Reading a Nanobody Interface with a Bacterial Cupin

The target is a bacterial cupin: MGDPIRTVLAHAPELMVVRFTFAADDRGALHSHPHVQSTYVSSGRYRFTVDGREFEVGPGDAFVIPSGAVHGCICLEAGELIDSFTPRRDDFL

The binder is a nanobody, and its starting sequence is: QVQLVESGGGMVQPGGSLRLSCAASGFTFSDYNMSWVRRAPGKGPEWVSYIDGDTGRTIYADSVKGRFTISRDNAKNTLYLQMNSLKPEDTALYYCARLEYEDEYGIDYWGQGTQVTVSS

Predicted starting complex, target first:
């Protein structure tokens, strides 16, 4: 039982959609990647940091993380995020 | 065995300065991005600053921009946080964190922390 569970839902070379399942207090450590990422909150509550901006999100919220932006999060209430990446995250396959 | 040992905390008056250090061992320090995280009493963790291992790119939480400076010395395996113009709201246990990059939401490794107390 590690940190959030990753499930690839769909992919093509240009785009990937991934579900991440979080328990409360699970964390996404700060990192960056060249992929542009969107994050949609399916359930739960989270505090995200993107390029130094901290904000809280809950079900129905969405935002975009630009290429190269340093980002991370902490799960405040257990739930699921739906992330998409362009181009595809080959490291997830 | 990975170790991160923070030091340099203490009690300081508002407007004062402190420099935190984090001595790293048990891994190739220059391969890892690093951050400072803080935890105020009764509150959850709040990231403070980040520094990239490859490029040296830094970012800061809005609450500390212009007052705090993160730096690293890869030859000494040491991470630093220079804290100037300290405020009572900066009072917290400060942790050095080694960041993992295996997954989108990977774990990080924290030291035991060093206490910073800002009060009159």
């Amino acid at each position: 039982m590690g940190d959030p569970i990753r499930t690839v839902l769909a992919h093509a070379p240009e785009l990937m959609v991934v579900r991440f399942t979080f328990a409360a207090d699970d964390r996404g450590a700060l990192h960056s990647h060249p992929h542009v990422q969107s994050t949609y909150v399916s359930s739960g509550r989270y505090r995200f940091t993107v390029d130094g901006r901290e904000f809280e999100v809950g079900p129905g919220d969405a935002f975009v993380i630009p290429s190269g932006a340093v980002h991370g999060c902490i799960c405040l209430e257990a739930g699921e995020l739906i992330d998409s990446f362009t181009p595809r995250r080959d490291d997830f396959l | 065995q990975v170790q991160l040992v923070e030091s340099g905390g203490g009690m300081v008056q508002p407007g004062g300065s402190l420099r935190l250090s984090c001595a790293a061992s048990g891994f190739t320090f220059s391969d890892y991005n690093m951050s400072w995280v803080r935890r105020a009493p009764g509150k959850g963790p709040e990231w403070v600053s980040y520094i990239d291992g490859d490029t040296g790119r830094t970012i800061y939480a809005d609450s500390v921009k212009g007052r705090f400076t993160i730096s690293r010395d890869n030859a000494k395996n040491t991470l630093y946080l220079q804290m100037n113009s300290l405020k009572p709201e900066d009072t917290a246990l400060y942790y050095c964190a080694r960041l993992e990059y295996e997954d989108e939401y990977g774990i990080d490794y924290w030291g035991q922390g060093t206490q910073v107390t800002v009060s009159s």

The site lies among the cupin's strands and loops. From the nanobody's CDR3, E104 reaches a polar cluster of target H31, H33, Q37, H71 and R89, while Y105 sits among target P4, F20, F22, F48 and C73, next to D83. The binder's CDR2 and framework cover a patch that includes target L30, T49, D51 and V70. Residues are numbered sequentially along each chain, not by an antibody scheme.

Every structure and binding outcome here is computed, not measured. Each mutant is built on the best design so far, the current lead, and compared with it.

Does I107->R affect how the nanobody binds the cupin?

Prediction: It seems to, and binding improves. In CDR3, the isoleucine offers target D3 only a backbone hydrogen bond. Arginine lies against target M1 and D3 and forms a salt bridge with the latter, so the gain probably comes from giving that acid a positive partner. This mutant becomes the current lead.

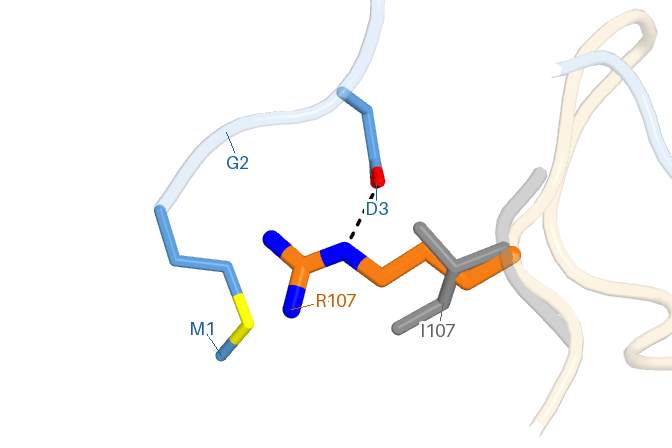
I107->R beside target M1, G2 and D3, with the old side chain in gray, the new one in orange and the target's residues in blue. Only one of the repeated predictions is pictured each time, with dashes for its possible hydrogen bonds; some don't hold up in repeat predictions, and the text doesn't count them.

Is G53->A + E102->D an improvement or a regression over the current lead?

Prediction: An improvement. Position 53, in CDR2, has no lasting contact with the target as either residue. In CDR3, E102 has none either, and D102 only grazes target R6. These contacts explain little, and neither mutation can be credited alone. Both are carried forward.

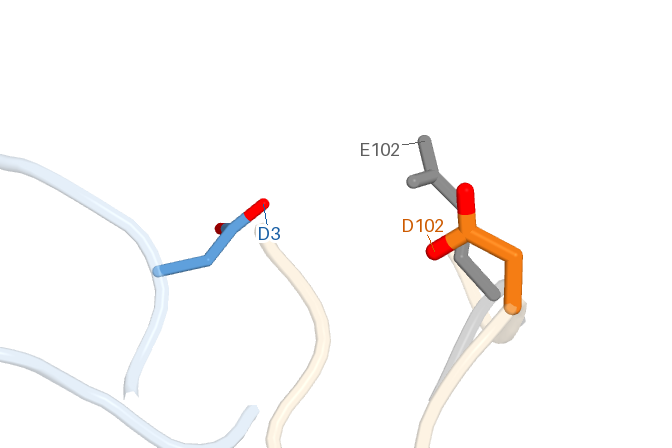
E102->D, shown with target D3.

Which better describes E104->D, a stronger binder than the current lead or a weaker one?

Prediction: A much weaker one. The glutamate hydrogen-bonds to target H31, H33, Q37 and H71, pairs with R89 and rests against F20 and F85. Aspartate keeps the histidines and the salt bridge but loses Q37, F20 and a backbone hydrogen bond to H31. It also sits near the like charge of target D83. With the same charge on a chain one carbon shorter, reach is the likely problem.

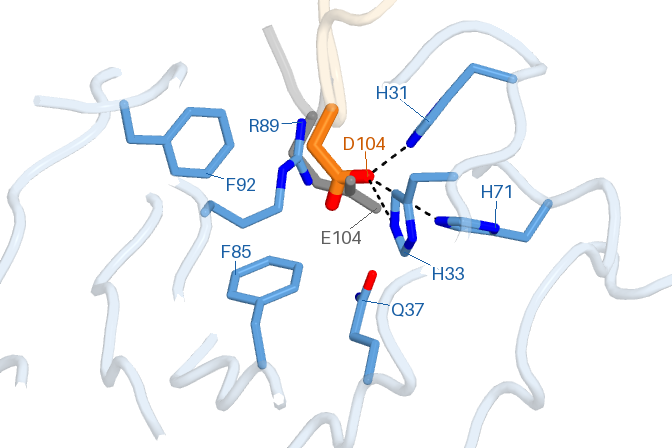
E104->D among target H31, H33, Q37, H71, F85 and R89.

Does Y105->F + G106->I make a difference to binding?

Prediction: Apparently so, as binding weakens sharply. In the lead, binder Y105 hydrogen-bonds to target D83, and binder G106 pairs backbone to backbone with target A29. The mutant cannot be placed reliably, so its contacts are unknown. The missing hydroxyl, the branched bulk replacing glycine, or both could be responsible.

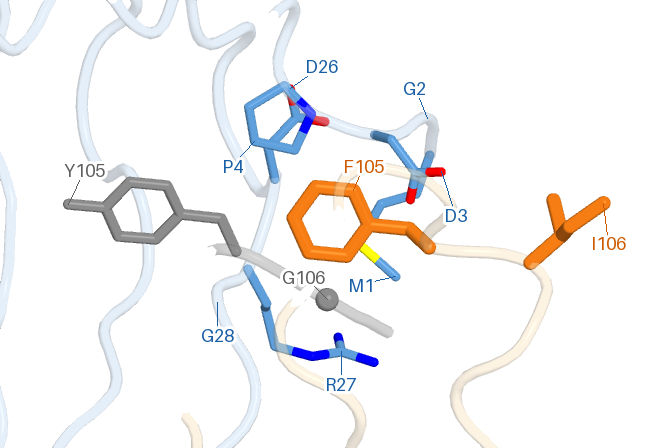
Y105->F + G106->I laid onto the earlier design's pose, near target D3, P4, R27 and G28.

In terms of binding, is R107->D + D108->E a step forward or back?

Prediction: Neither, as it performs about on par. Binder position 107 trades its salt bridge with target D3 for a like-charge encounter. Position 108 keeps its salt bridge with target R27 and its contact with A29. Elsewhere, binder L99 gains target A29 while binder P45 loses target I74. A cost and a benefit may be cancelling, and the lead is unchanged.

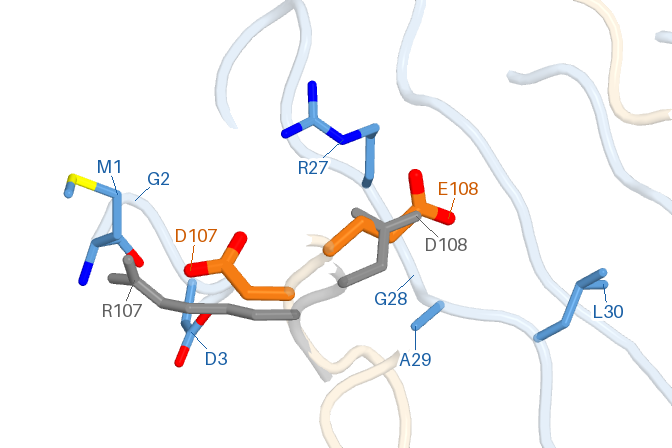
R107->D + D108->E, with target D3, R27, A29 and their neighbours.

Is D108->E alone a stronger or a weaker binder than the current lead?

Prediction: A stronger one. Either acid meets target R27 and A29, but with glutamate, binder L99 also reaches A29 and framework W47 gains a backbone hydrogen bond to target E54. The longer chain may let the interface settle differently. The comparison also suggests that R107->D offset this benefit in the previous mutant. E108 joins the lead.

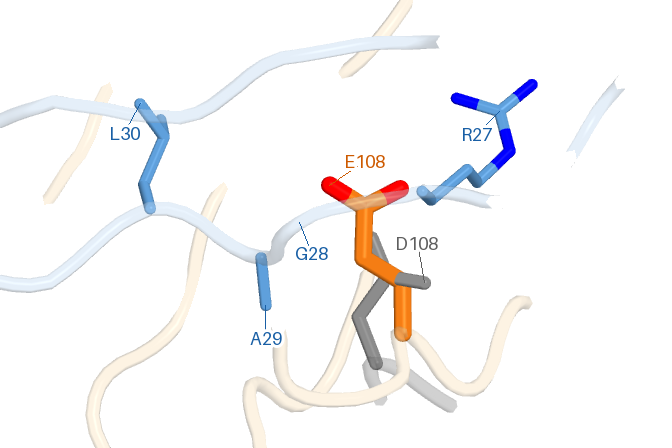
D108->E beside target R27, G28, A29 and L30.

Does Y105->F by itself affect binding?

Prediction: It seems to, and binding weakens greatly. The tyrosine ring nestles among target P4, F20, F22, G28, F48 and C73, with a hydrogen bond to D83. Phenylalanine lacks only the hydroxyl, yet no dependable bound arrangement emerges. That polar tip plausibly fixes the ring within an otherwise greasy pocket.

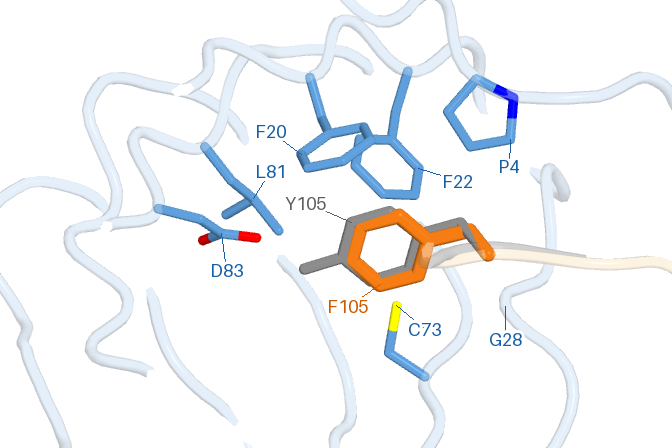
Y105->F among target P4, F20, F22, C73, L81 and D83.

Is R57->K + R107->Y an improvement or a regression?

Prediction: A large regression. In CDR2, R57 forms a salt bridge with target D51 and a hydrogen bond to the backbone of G68, whereas lysine merely brushes target G68 and V70. Tyrosine at binder position 107 still touches target D3 but cannot pair with its charge. Binder I59 also loses D51. Both mutations remove a salt bridge, so the cost cannot be assigned to either one.

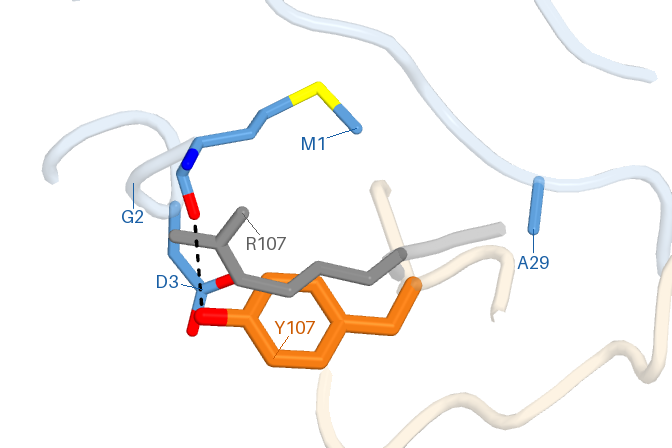
R107->Y with target M1, G2, D3 and A29.

Would you expect Y50->S + Y105->R to bind more strongly or more weakly than the current lead?

Prediction: Far more weakly. In the lead, Y50 of CDR2 covers target L30 and V70, and binder Y105 fills the aromatic pocket. The mutant has no trustworthy placement. Serine would give up nonpolar surface and arginine would bring a charge among phenylalanines, so either could contribute.

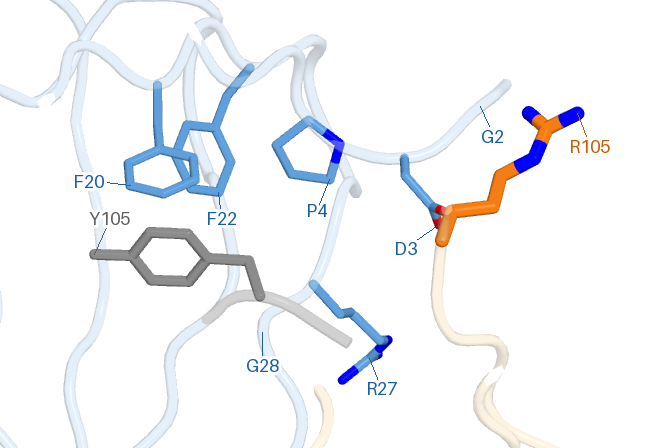
Y105->R laid onto the earlier design's pose, near target P4, F20, F22 and G28.

Does E104->L change how the nanobody binds?

Prediction: It appears to, with binding much reduced. Leucine could in principle suit target F20 and F85, but it cannot reproduce the glutamate's hydrogen bonds or its salt bridge with target R89. The modelled complex is too uncertain to inspect, which is consistent with that polar network anchoring the loop.

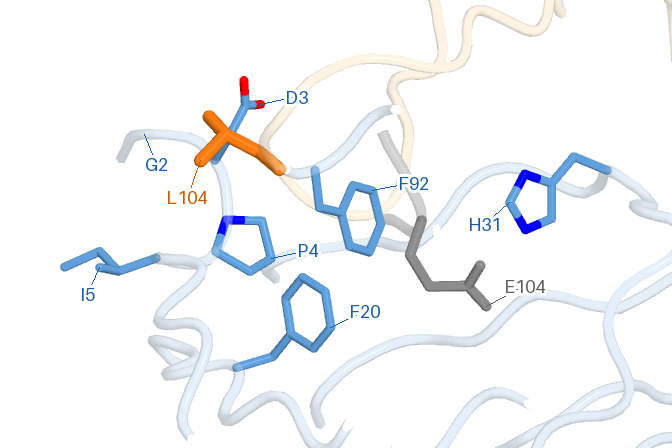
E104->L laid onto the earlier design's pose, with target P4, F20, H31 and F92.

Does E100->M + R107->W improve on the current lead or fall behind it?

Prediction: It falls far behind. In CDR3, E100 only skims target A29, and methionine makes no persistent contact. Tryptophan at 107 replaces the salt bridge to target D3 with a backbone hydrogen bond. Binder W47 and L99 also lose their links to target E54 and A29, respectively. Loss of the positive charge fits the other mutants at 107, though methionine may share the blame.

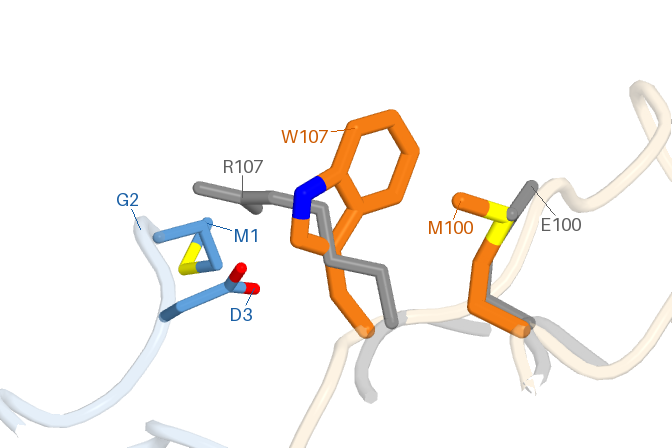
E100->M + R107->W, shown with target M1, G2 and D3.

Which is I59->V + Y101->S, a stronger binder or a weaker one?

Prediction: A stronger binder. In CDR2, valine touches target D51 and V70 just as isoleucine does. In CDR3, Y101 has no stable contact, and serine lightly meets target H31. Binder W47 loses its backbone bond to target E54, so the contacts offer no clear reason for the gain. Both smaller side chains pass into the lead.

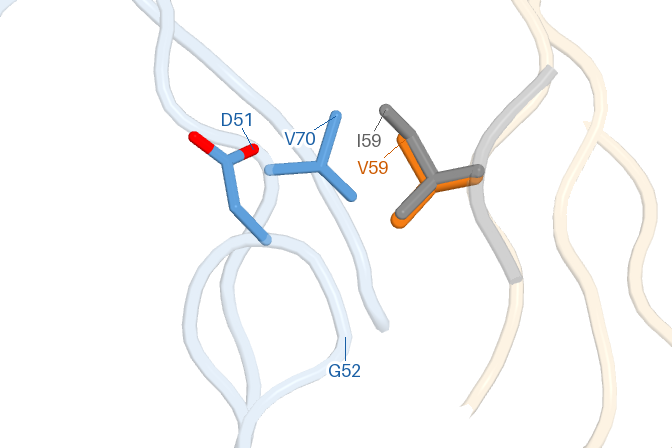
I59->V beside target D51, G52 and V70.

On this updated lead, does E104->D affect binding?

Prediction: It seems to, and binding weakens severely. Aspartate keeps the salt bridge with target R89 and a hydrogen bond to H31, but loses those to H33, Q37 and H71. Binder Y105 picks up Q37, evidently without making up the difference. In both backgrounds, the shorter acid fails to span the whole polar cluster.

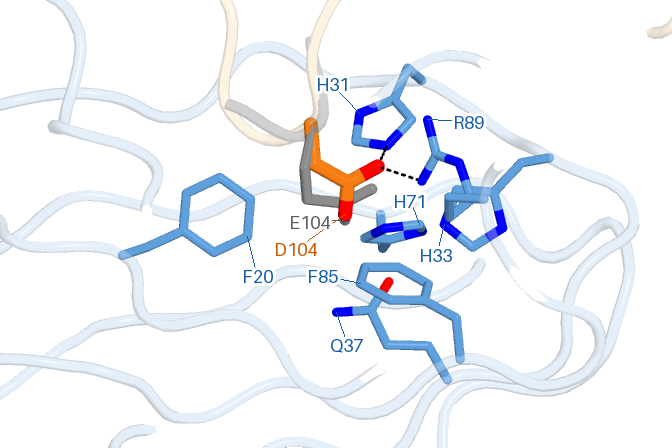
E104->D with target F20, H31, H33, Q37, H71 and R89.

For binding, is E104->W an advance or a setback?

Prediction: A major setback. Tryptophan lies against target F20, G28, H31, F48 and C73 and makes a backbone bond with A29, but the glutamate's polar network is gone. Meanwhile, binder Y105 loses target F48 and C73. The large ring appears to compete with its own neighbour for the pocket.

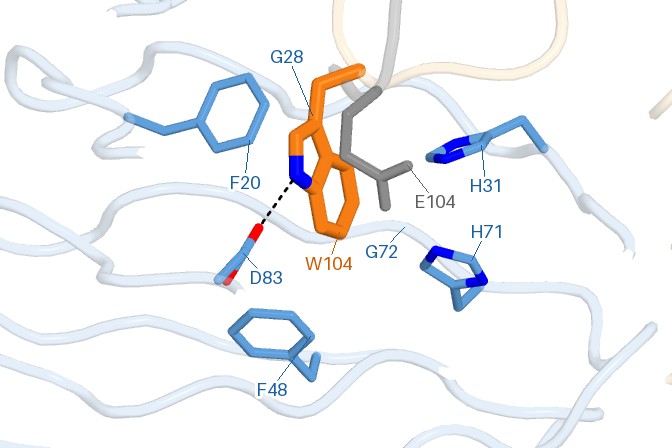
E104->W among target F20, G28, H31, F48, H71 and D83.

Is S101->N + Y105->F the stronger or the weaker binder, next to the current lead?

Prediction: The weaker. Asparagine gives up the serine's faint contact with target H31. Phenylalanine stays in the pocket this time, keeping the ring's other neighbours but losing target D83 and its hydrogen bond. This agrees with the single Y105->F mutant in pointing to the hydroxyl, though the contacts do not explain why the penalty is milder here.

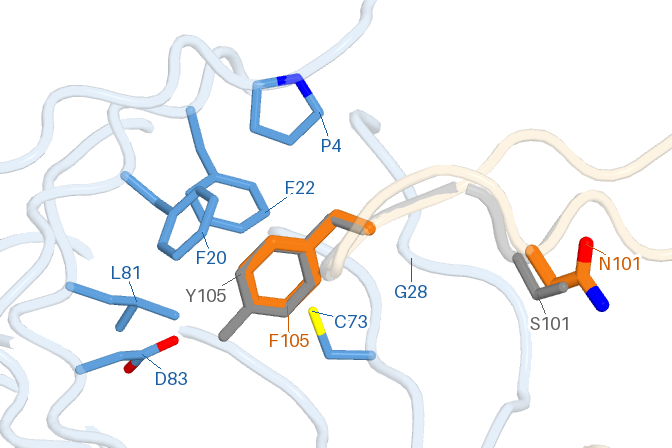
S101->N + Y105->F, with target P4, F20, F22, C73 and D83.

Does E100->D + E108->D have an effect on binding?

Prediction: It seems to, and binding improves. Either acid at binder position 100 makes only glancing contact with target A29. Position 108 returns to aspartate, keeping its salt bridge with target R27 while letting go of A29. The contacts do not account for the gain. Since glutamate was favored at 108 earlier, the benefit may come from D100 or from the changed background. Both mutations are kept.

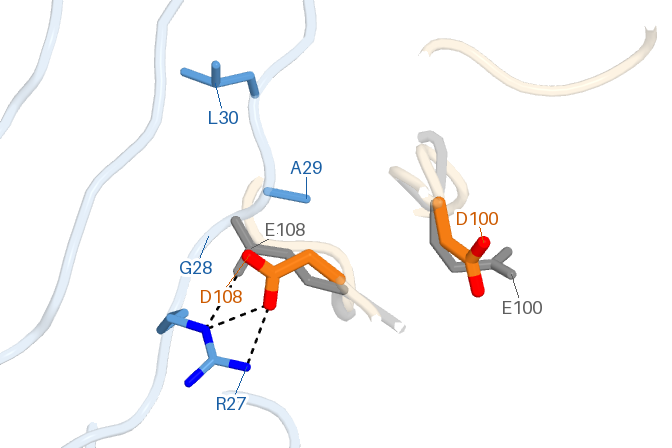
E100->D + E108->D near target R27, G28, A29 and L30.

Is L99->F + Y105->R an improvement or a regression over the current lead?

Prediction: A steep regression. In the lead, L99 of CDR3 rests on target A29 and L30, and binder Y105 occupies its pocket. No convincing complex is obtained for the mutant. That was also true of the other R105 mutant, suggesting that arginine suits the pocket poorly despite target D83, but neither tests it alone.

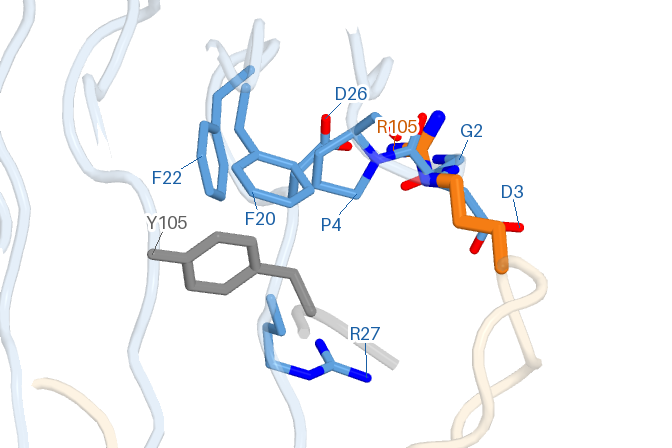
Y105->R laid onto the earlier design's pose, with target D3, P4, F20, F22 and R27.

Which better describes G106->V, stronger or weaker than the current lead?

Prediction: Much weaker. Valine preserves the backbone bond with target A29 and now presses against target D3, while binder R107 loses its close packing there. Binder E104 loses its backbone bond to target H31, binder D102 gains backbone bonds to target H31 and R89, and binder D103 approaches the like charge of target D91. Adding a side chain at 106 seems to rearrange the surrounding loop.

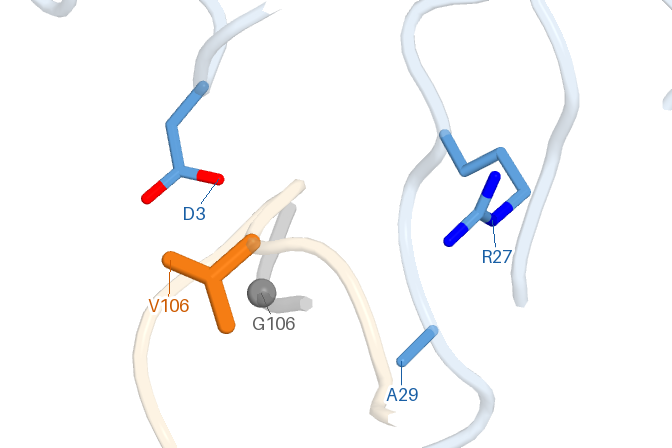
G106->V beside target D3, R27 and A29.

The best design overall is the lead that emerges from E100->D + E108->D, and it is predicted to bind far better than the start. It carries G53->A + I59->V + E100->D + Y101->S + E102->D + I107->R, with position 108 back at its starting aspartate.

Its sequence is: QVQLVESGGGMVQPGGSLRLSCAASGFTFSDYNMSWVRRAPGKGPEWVSYIDADTGRTVYADSVKGRFTISRDNAKNTLYLQMNSLKPEDTALYYCARLDSDDEYGRDYWGQGTQVTVSS

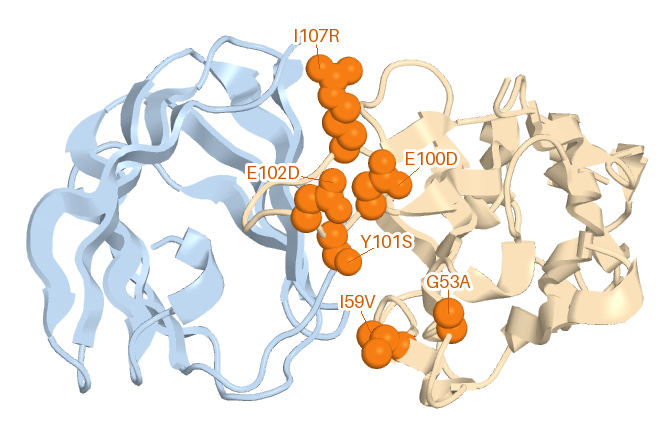
The whole final complex, with the target in pale blue, the binder in pale orange and the side chains that differ from the start as orange spheres.

So what does this cupin want from a binder? The predictions favor a CDR3 built around E104, Y105 and G106. Glutamate at 104 has the charge and reach for target H31, H33, Q37, H71 and R89. Tyrosine at 105 supplies a ring for the pocket lined by target F20, F22 and F48, plus a hydroxyl for D83. Glycine at 106 appears to let the loop lie against target A29 without crowding.

Around that core, the predictions favor complementary charges: arginine at binder position 107 for target D3, and an acid at 108 for target R27, with no consistent preference for its length. The final model also pairs binder R57 with target D51 and binder D103 with target R6, while binder W47, Y50, V59 and L99 cover the surface around target L30 and V70. No single mutation tests those supporting positions. Smaller residues at binder positions 59, 100, 101 and 102 appear in favored mutants, though always alongside another change.

The changes to avoid, according to the predictions, are shortening E104 or making it nonpolar, removing the hydroxyl of Y105, putting a branched side chain at 106, and giving up the positive charge at 107.